# Mutating a nanobody against a DUF6916 protein

The target, a DUF6916 domain-containing protein from Pseudomonadota (possibly a single domain of it): MHPSLELFTPLLGTDFTVETQAGPVVLRLEGCTEAPRRGLPEQFRAPLSLIFSGPRQPILAQDNFAVEHPVLAHQVWCIAPVMPPLPGTQGSVATPPDRQRYQVLFA

The starting nanobody (VHH): QVQLVESGGGLVQAGGSLRLSCAASGSTSGIINMGWYRQAPGKQRELVAAISRRGRTAYADSVKGRFTLSRDNAKNTVYLQMNSLKPEDTAVYYCNVRSPRSYWGQGTQVTVSS

Here is the predicted structure of the unmutated complex.
Amino acid sequence: MHPSLELFTPLLGTDFTVETQAGPVVLRLEGCTEAPRRGLPEQFRAPLSLIFSGPRQPILAQDNFAVEHPVLAHQVWCIAPVMPPLPGTQGSVATPPDRQRYQVLFA
Amino acid sequence: QVQLVESGGGLVQAGGSLRLSCAASGSTSGIINMGWYRQAPGKQRELVAAISRRGRTAYADSVKGRFTLSRDNAKNTVYLQMNSLKPEDTAVYYCNVRSPRSYWGQGTQVTVSS
């Protein structure tokens, strides 16, 4: 699988199942954006940031997790809990206030 | 190669129902997943519902509880039952089959009037 905005943009608002030791946890894709290249040469893809929301409990600690979605092959992603953006932050992906926020970053 | 035949769109009042179908033919033994996407004017295409070979499904949050995707494996056909339709569901609906590249239907218009 080659991560890209074109692949993930249609999947906004859909569920991804994360396999954990305590059973499956369902995350919802809230946003996908390209991250700054910071000098990365053009022959490499731009970094891609995915923002997910999930249940308040359980909270997933940063780790590599198996992830399932019907339109993707089996994936293993590093998923990290992240803080909500500060109020007034422009251009940030919002997550519902009653859900836990996570990021997956592809370099 | 895979050919797709879509049917079932149309005009319906809010609260009504429609059933879309998509039959895949050709080289269908390699199908990985099937599903429906939609695109409204001026908006990006979005996944509505998809089903994997093993039967795992995903739905857009906006349609959960109202739309049901089902598959007839013998006919390589997926159906999208759309209940409790809202004006916000108005879009062109496209069948998609991945095998392993994507194949798209011609699109069928769904219009929900208030």

The site ran from a target helix carrying Thr9, Pro10 and Leu11, across strand residues Gly13 to Asp15 and Arg28, to a loop spanning His69 to Ala73. The nanobody's framework met the helix through Tyr37, Gln44 and Leu47, while its Asp61 and Lys64 formed salt bridges with target Arg28 and Asp15, respectively. CDR1 and CDR2 gathered around target Pro70.

Both chains are numbered sequentially, without an antibody numbering scheme. Nothing here was measured: the structures were predicted, and every binding outcome was inferred from them.

## 1. A58S

Ala58 in the binder's CDR2 rested against target Pro70. With serine there, the variant was predicted to bind better and became the running best. Ser58 touched target His69 and Pro70 and hydrogen-bonded to the Asp15 backbone, while binder Arg56 gained a salt bridge to target Glu19. The hydroxyl probably helped by reaching a polar partner with little added bulk.

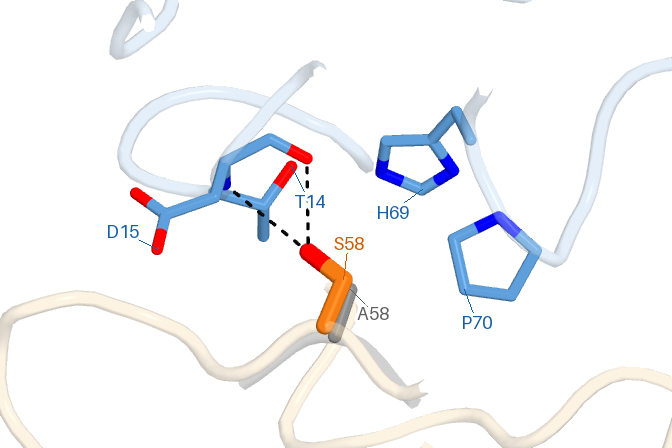
A58S beside target Thr14, Asp15, His69 and Pro70, with the old side chain gray, the new one orange and target residues blue. Each close-up shows one of several predicted models, with close polar atoms joined by dashes; only those that persist from model to model count as bonds in the text.

## 2. N33A + M34R

In CDR1, Asn33 lay against target Pro70 and Val71 and hydrogen-bonded to the Pro70 backbone; Met34 had no lasting target contact. Predicted binding was improved, and both mutations were carried forward.

Ala33 kept only the Val71 contact, and Arg34 found no steady partner. Elsewhere, binder Ile32 reached target Ala73 and binder Arg98 hydrogen-bonded to the Val71 backbone. Both polar interactions gained with A58S disappeared, as did binder Leu47's contact with target Thr14. A smaller residue 33 may have let the target loop settle differently, but neither mutation was tested alone.

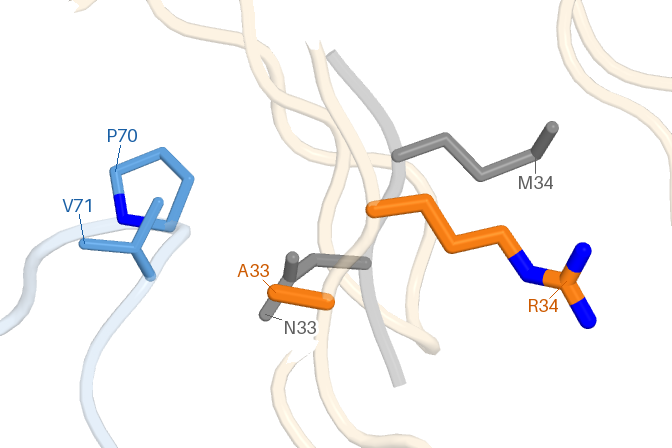
N33A + M34R with target Pro70 and Val71.

## 3. A50P

Ala50 in CDR2 only grazed target Pro70 and Val71. Proline was predicted to be strongly deleterious. It pressed against both residues, and binder Leu47 reached Val71, but binder Ser52 and Ser58 lost Pro70. The rigid ring, which also removes a backbone NH, may have distorted the start of CDR2.

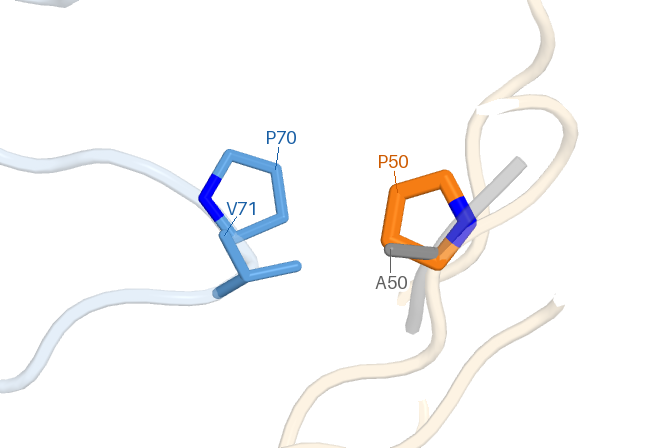
A50P beside target Pro70 and Val71.

## 4. A33I + T57L

Binder Ala33 sat against target Val71, while Thr57 in CDR2 brushed Pro70. This variant was predicted to bind far worse than the running best and could not be placed reliably on the target. A branched isoleucine may have crowded the loop, although the leucine could also have contributed.

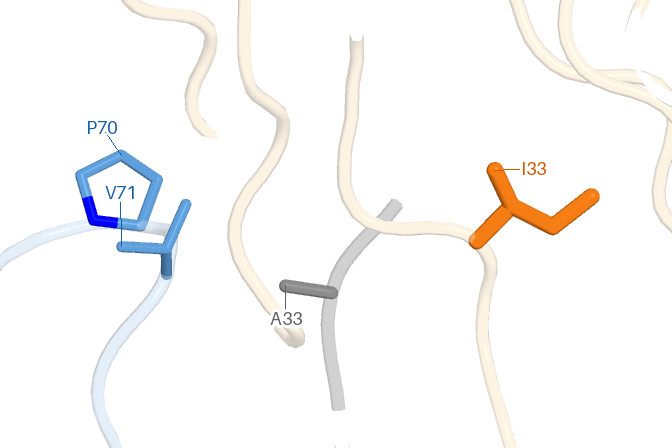
A33I overlaid on the earlier design's pose, with target Pro70 and Val71.

## 5. S52N

Ser52 in CDR2 lay against target Pro70. Asparagine was predicted to be beneficial and joined the running best. Asn52 touched the same proline and gained no new partner, so the contacts did not explain the improvement; the slightly longer side chain may simply have fitted more closely.

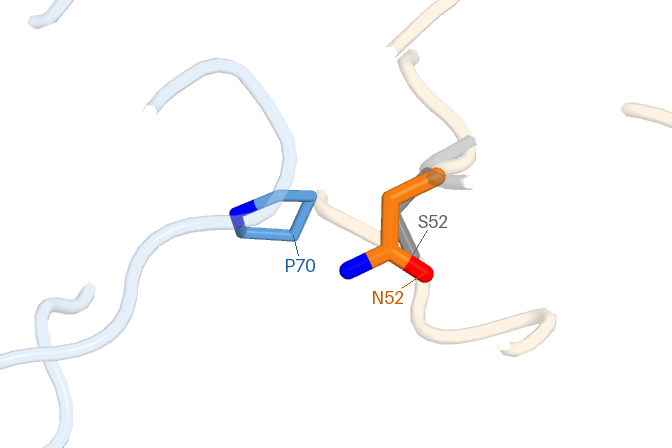
S52N next to target Pro70.

## 6. I32V

Ile32 in CDR1 leaned on target Ala73. With valine, predicted binding was greatly reduced. Val32 no longer reached Ala73 and only skimmed Pro70. Losing that hydrophobic contact plausibly mattered, though the penalty was large for the removal of one carbon.

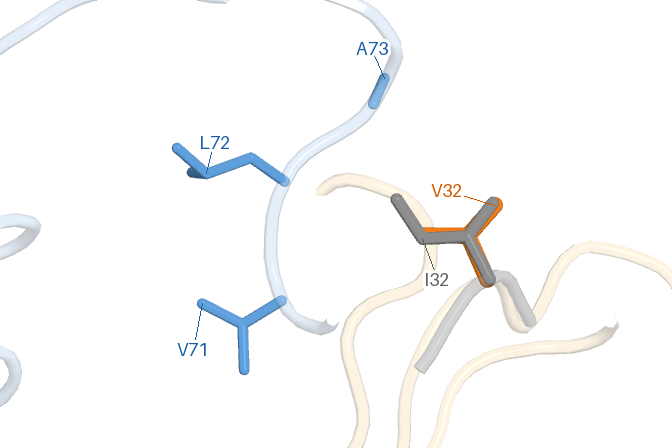
I32V with target Val71, Leu72 and Ala73.

## 7. S58N + R98K

Binder Ser58 touched target Pro70, and Arg98 in CDR3 hydrogen-bonded to the Val71 backbone. Together the mutations were predicted to be highly deleterious, and no dependable binding arrangement emerged. Asparagine may have been too large, or lysine unable to reproduce arginine's reach and geometry; their effects could not be separated.

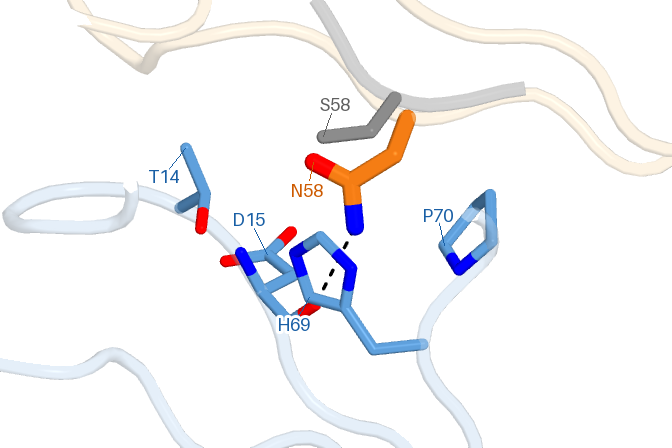
S58N with target Thr14, Asp15, His69 and Pro70.

## 8. T57A

Binder Thr57 made only glancing contact with target Pro70. The alanine variant was predicted to bind worse. That faint contact persisted, leaving no explanation at the interface. Threonine, which favors extended backbone conformations, may have supported the shape of CDR2.

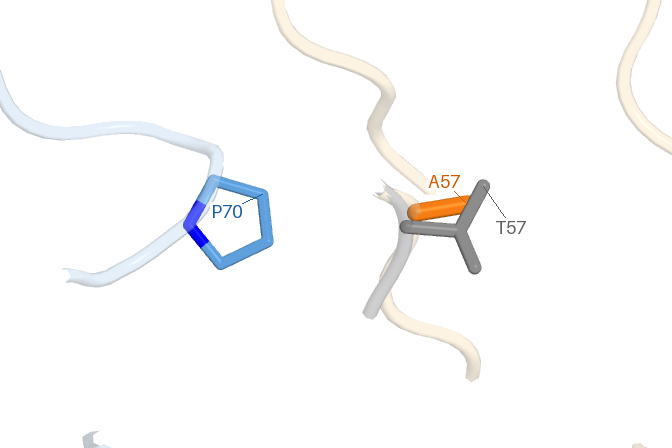
T57A near target Pro70.

## 9. A33R

The methyl group of binder Ala33 met target Val71. Predicted binding was sharply reduced by arginine, and the complex had no well-defined arrangement. A long, charged side chain probably could not be accommodated against the nonpolar Pro70 and Val71.

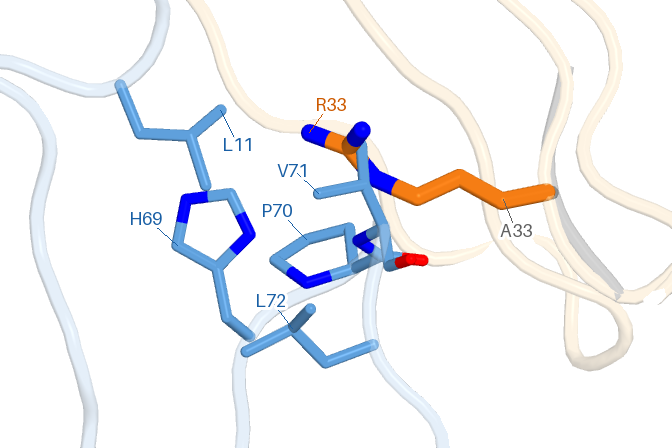
A33R superimposed on the earlier design's pose, with target Leu11, His69, Pro70, Val71 and Leu72.

## 10. T57Y

Tyrosine replaced binder Thr57, at the fringe of target Pro70. The mutation was predicted to be deleterious. Despite its size, Tyr57 still only brushed the proline. With both a smaller and a larger residue disfavored, a role for threonine within the nanobody itself seemed plausible.

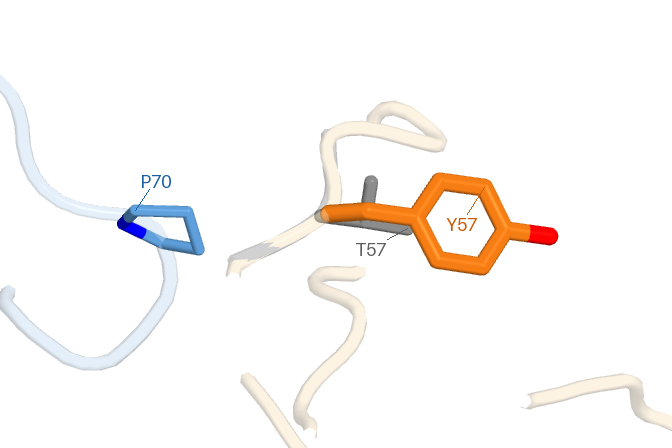
T57Y near target Pro70.

## 11. N52E

Binder Asn52 rested on target Pro70. With glutamate, the variant was predicted to bind much worse, and its position on the target was uncertain. The extra length and a charge that is costly to desolvate probably suited the proline ring poorly.

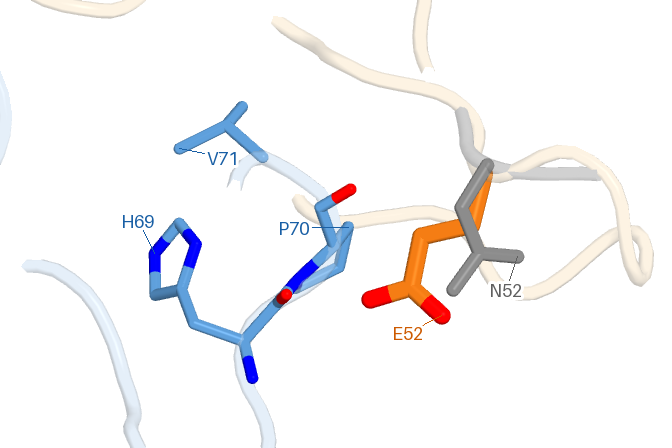
N52E laid over the earlier design's pose, with target His69, Pro70 and Val71.

## 12. N52I

The same Asn52, against target Pro70, was next changed to isoleucine. Predicted binding was greatly reduced, with no trustworthy placement from which to read contacts. Hydrophobicity alone was apparently insufficient: branching near the backbone, or loss of the polar group, may have disturbed CDR2.

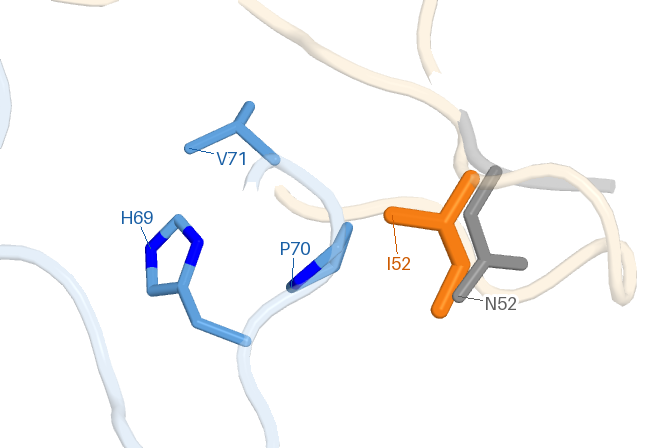
N52I overlaid on the earlier design's pose, with target His69, Pro70 and Val71.

## 13. A50G

Binder Ala50 lightly touched target Pro70 and Val71. Glycine left predicted binding essentially unchanged, and the running best kept alanine. Gly50 made the same marginal contacts, suggesting that the methyl group contributed little and that proline's earlier penalty came from its bulk or backbone constraint.

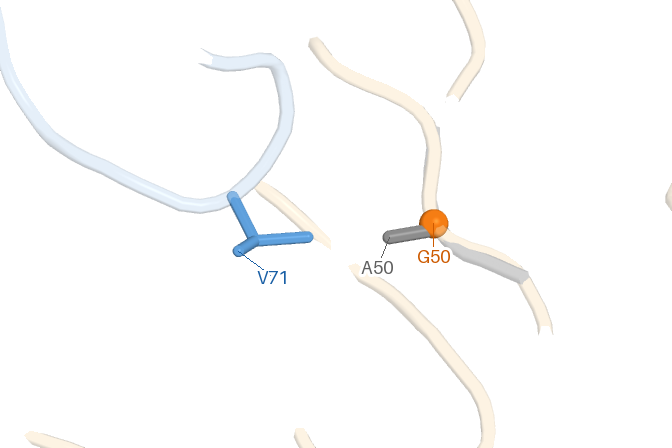
A50G beside target Val71.

## 14. S58D

Binder Ser58 sat against target Pro70. Aspartate was predicted to be strongly deleterious. Asp58 retained the proline contact, so the contacts alone gave no reason. One possibility was that the larger, charged group was poorly solvated there or repelled by nearby target Asp15.

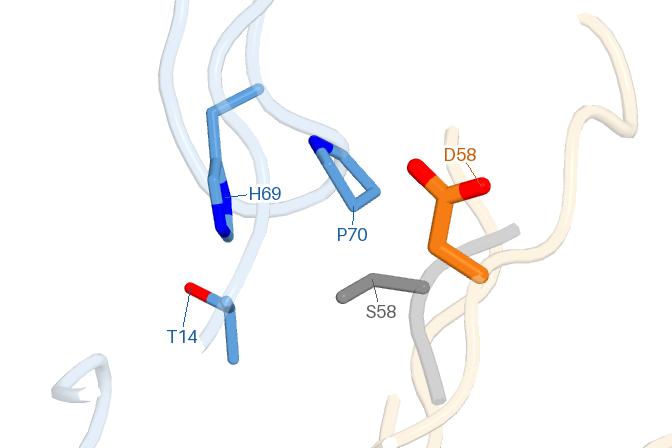
S58D with target Thr14, His69 and Pro70.

## 15. I32G + R56S

Binder Ile32 contacted target Ala73, while Arg56 in CDR2 grazed Pro70. The variant was predicted to bind worse. Gly32 had no persistent target contact, and Ser56 still grazed the proline. Loss of the Ala73 contact was a plausible cause, though R56S could have contributed. The penalty was milder than for I32V, so side-chain length at 32 was probably not the whole explanation.

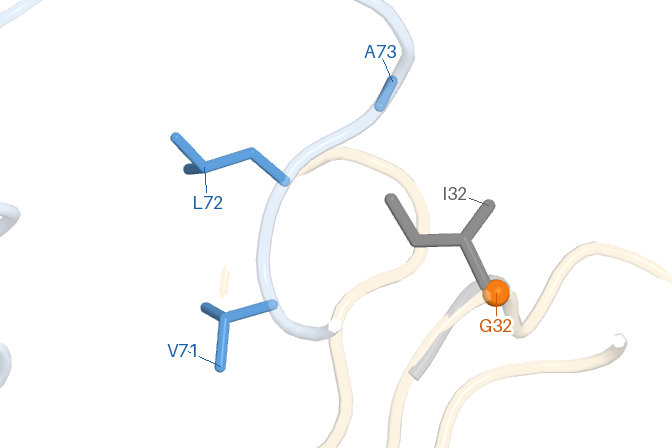
I32G with target Val71, Leu72 and Ala73.

## 16. S58P

Proline replaced binder Ser58, which lay on target Pro70. Predicted binding was severely reduced, and the nanobody found no convincing position. Restricting the backbone and removing its NH may have deformed this end of CDR2.

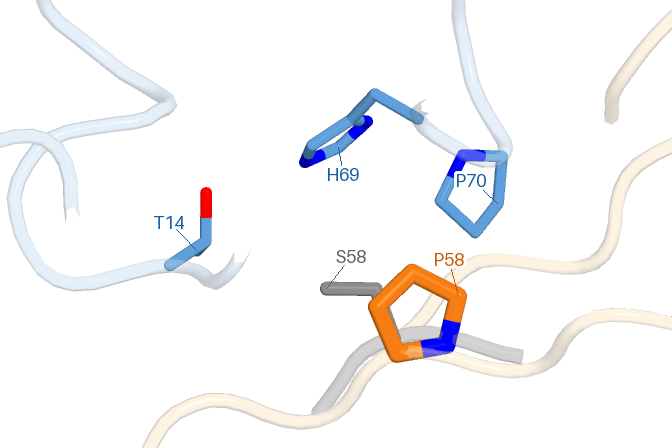
S58P superimposed on the earlier design's pose, with target Thr14, His69 and Pro70.

## 17. A33D

Binder Ala33 touched target Val71. The aspartate variant was predicted to bind worse. Asp33 contacted both Pro70 and Val71; binder Leu47 reached target Thr14, Ala50 met Pro70, and Arg56 regained its salt bridge to target Glu19. However, binder Ile32 lost Ala73. This resembled the earlier arrangement with Asn33, suggesting that residues larger than alanine shifted the fit in a way the added contacts could not repay.

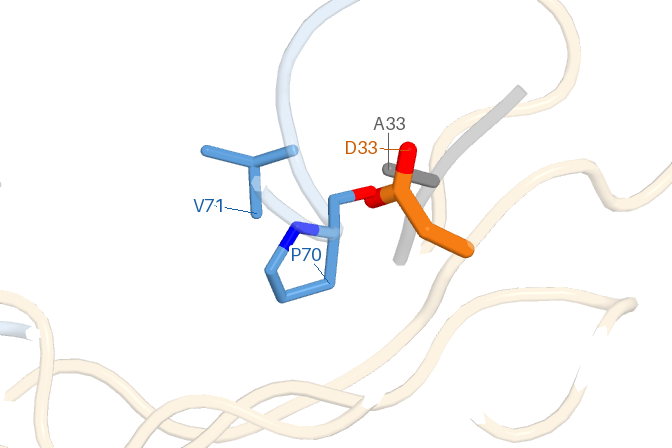
A33D beside target Pro70 and Val71.

## 18. R56F

Binder Arg56 only skimmed target Pro70. Phenylalanine was predicted to be highly deleterious. Phe56 settled against target Glu68, a poor partner for a nonpolar ring. Removing a positive charge near target Glu68 and Glu19 may have mattered, although Arg56 made no steady salt bridge in the running best.

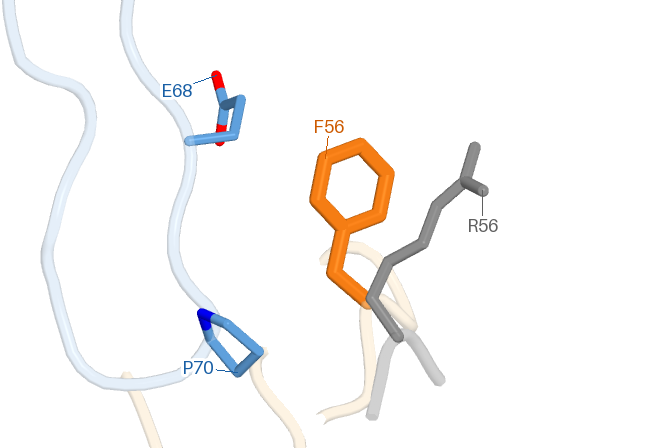
R56F with target Glu68 and Pro70.

## 19. S58T + R98Q

Binder Ser58 contacted target Pro70, and Arg98 hydrogen-bonded to the target backbone at Val71. The variant was predicted to bind far worse and had no reliable docked position. Threonine's extra methyl may have crowded the site, or the shorter, neutral glutamine may have missed the backbone; either or both could have been responsible.

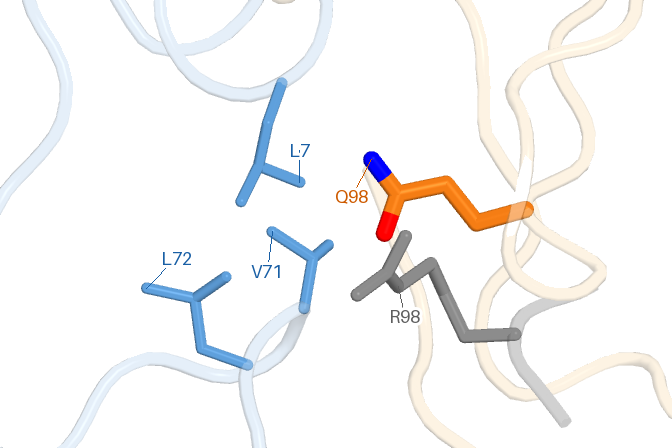
R98Q with target Leu7, Val71 and Leu72.

## The best design

Variant 5 was the best overall, carrying N33A + M34R + S52N + A58S. It was predicted to bind far better than the starting nanobody, and its interface was modelled with confidence.

Its sequence: QVQLVESGGGLVQAGGSLRLSCAASGSTSGIIARGWYRQAPGKQRELVAAINRRGRTSYADSVKGRFTLSRDNAKNTVYLQMNSLKPEDTAVYYCNVRSPRSYWGQGTQVTVSS

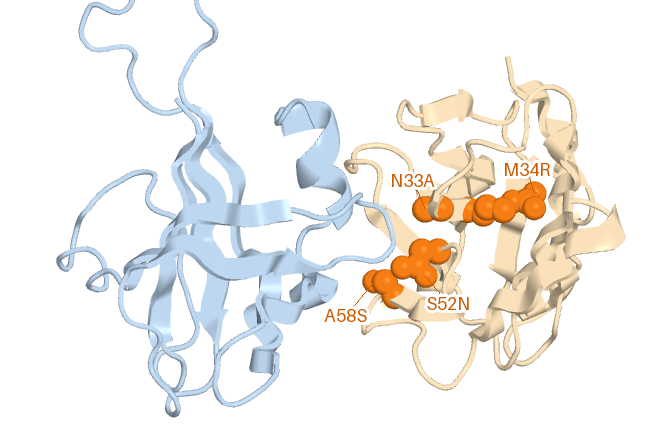
The whole final complex, with the target pale blue, the binder pale orange and side chains that differ from the start as orange spheres.

## What this target wants from a binder

The predictions favored a close fit around the target loop from Pro70 to Ala73. On the binder, that meant isoleucine at 32 against Ala73, a small alanine at 33 against Val71, and compact, neutral polar residues against Pro70: asparagine at 52 and serine at 58. Binder Arg98 supplied a hydrogen bond to the Val71 backbone, though neither its contribution nor that of Arg34 was isolated.

The framework carried the rest of the modelled interface, through positions that were never varied. Tyr37 lay on target Pro10, Gln44 on Thr9, and Leu47 on Leu11 and Val71, with a backbone hydrogen bond to Pro10. Binder Asp61 paired with target Arg28, while binder Lys64 ended up near that same arginine, a possible repulsion.

The predictions disfavored charge at binder positions 33, 52 and 58, isoleucine at 52, proline at 50 or 58, a shorter residue at 32 and phenylalanine at 56. They accepted alanine or glycine at 50 and preferred threonine at 57 despite its slight contact. Above all, they favored preserving the fit around the target loop over gaining contacts at its expense.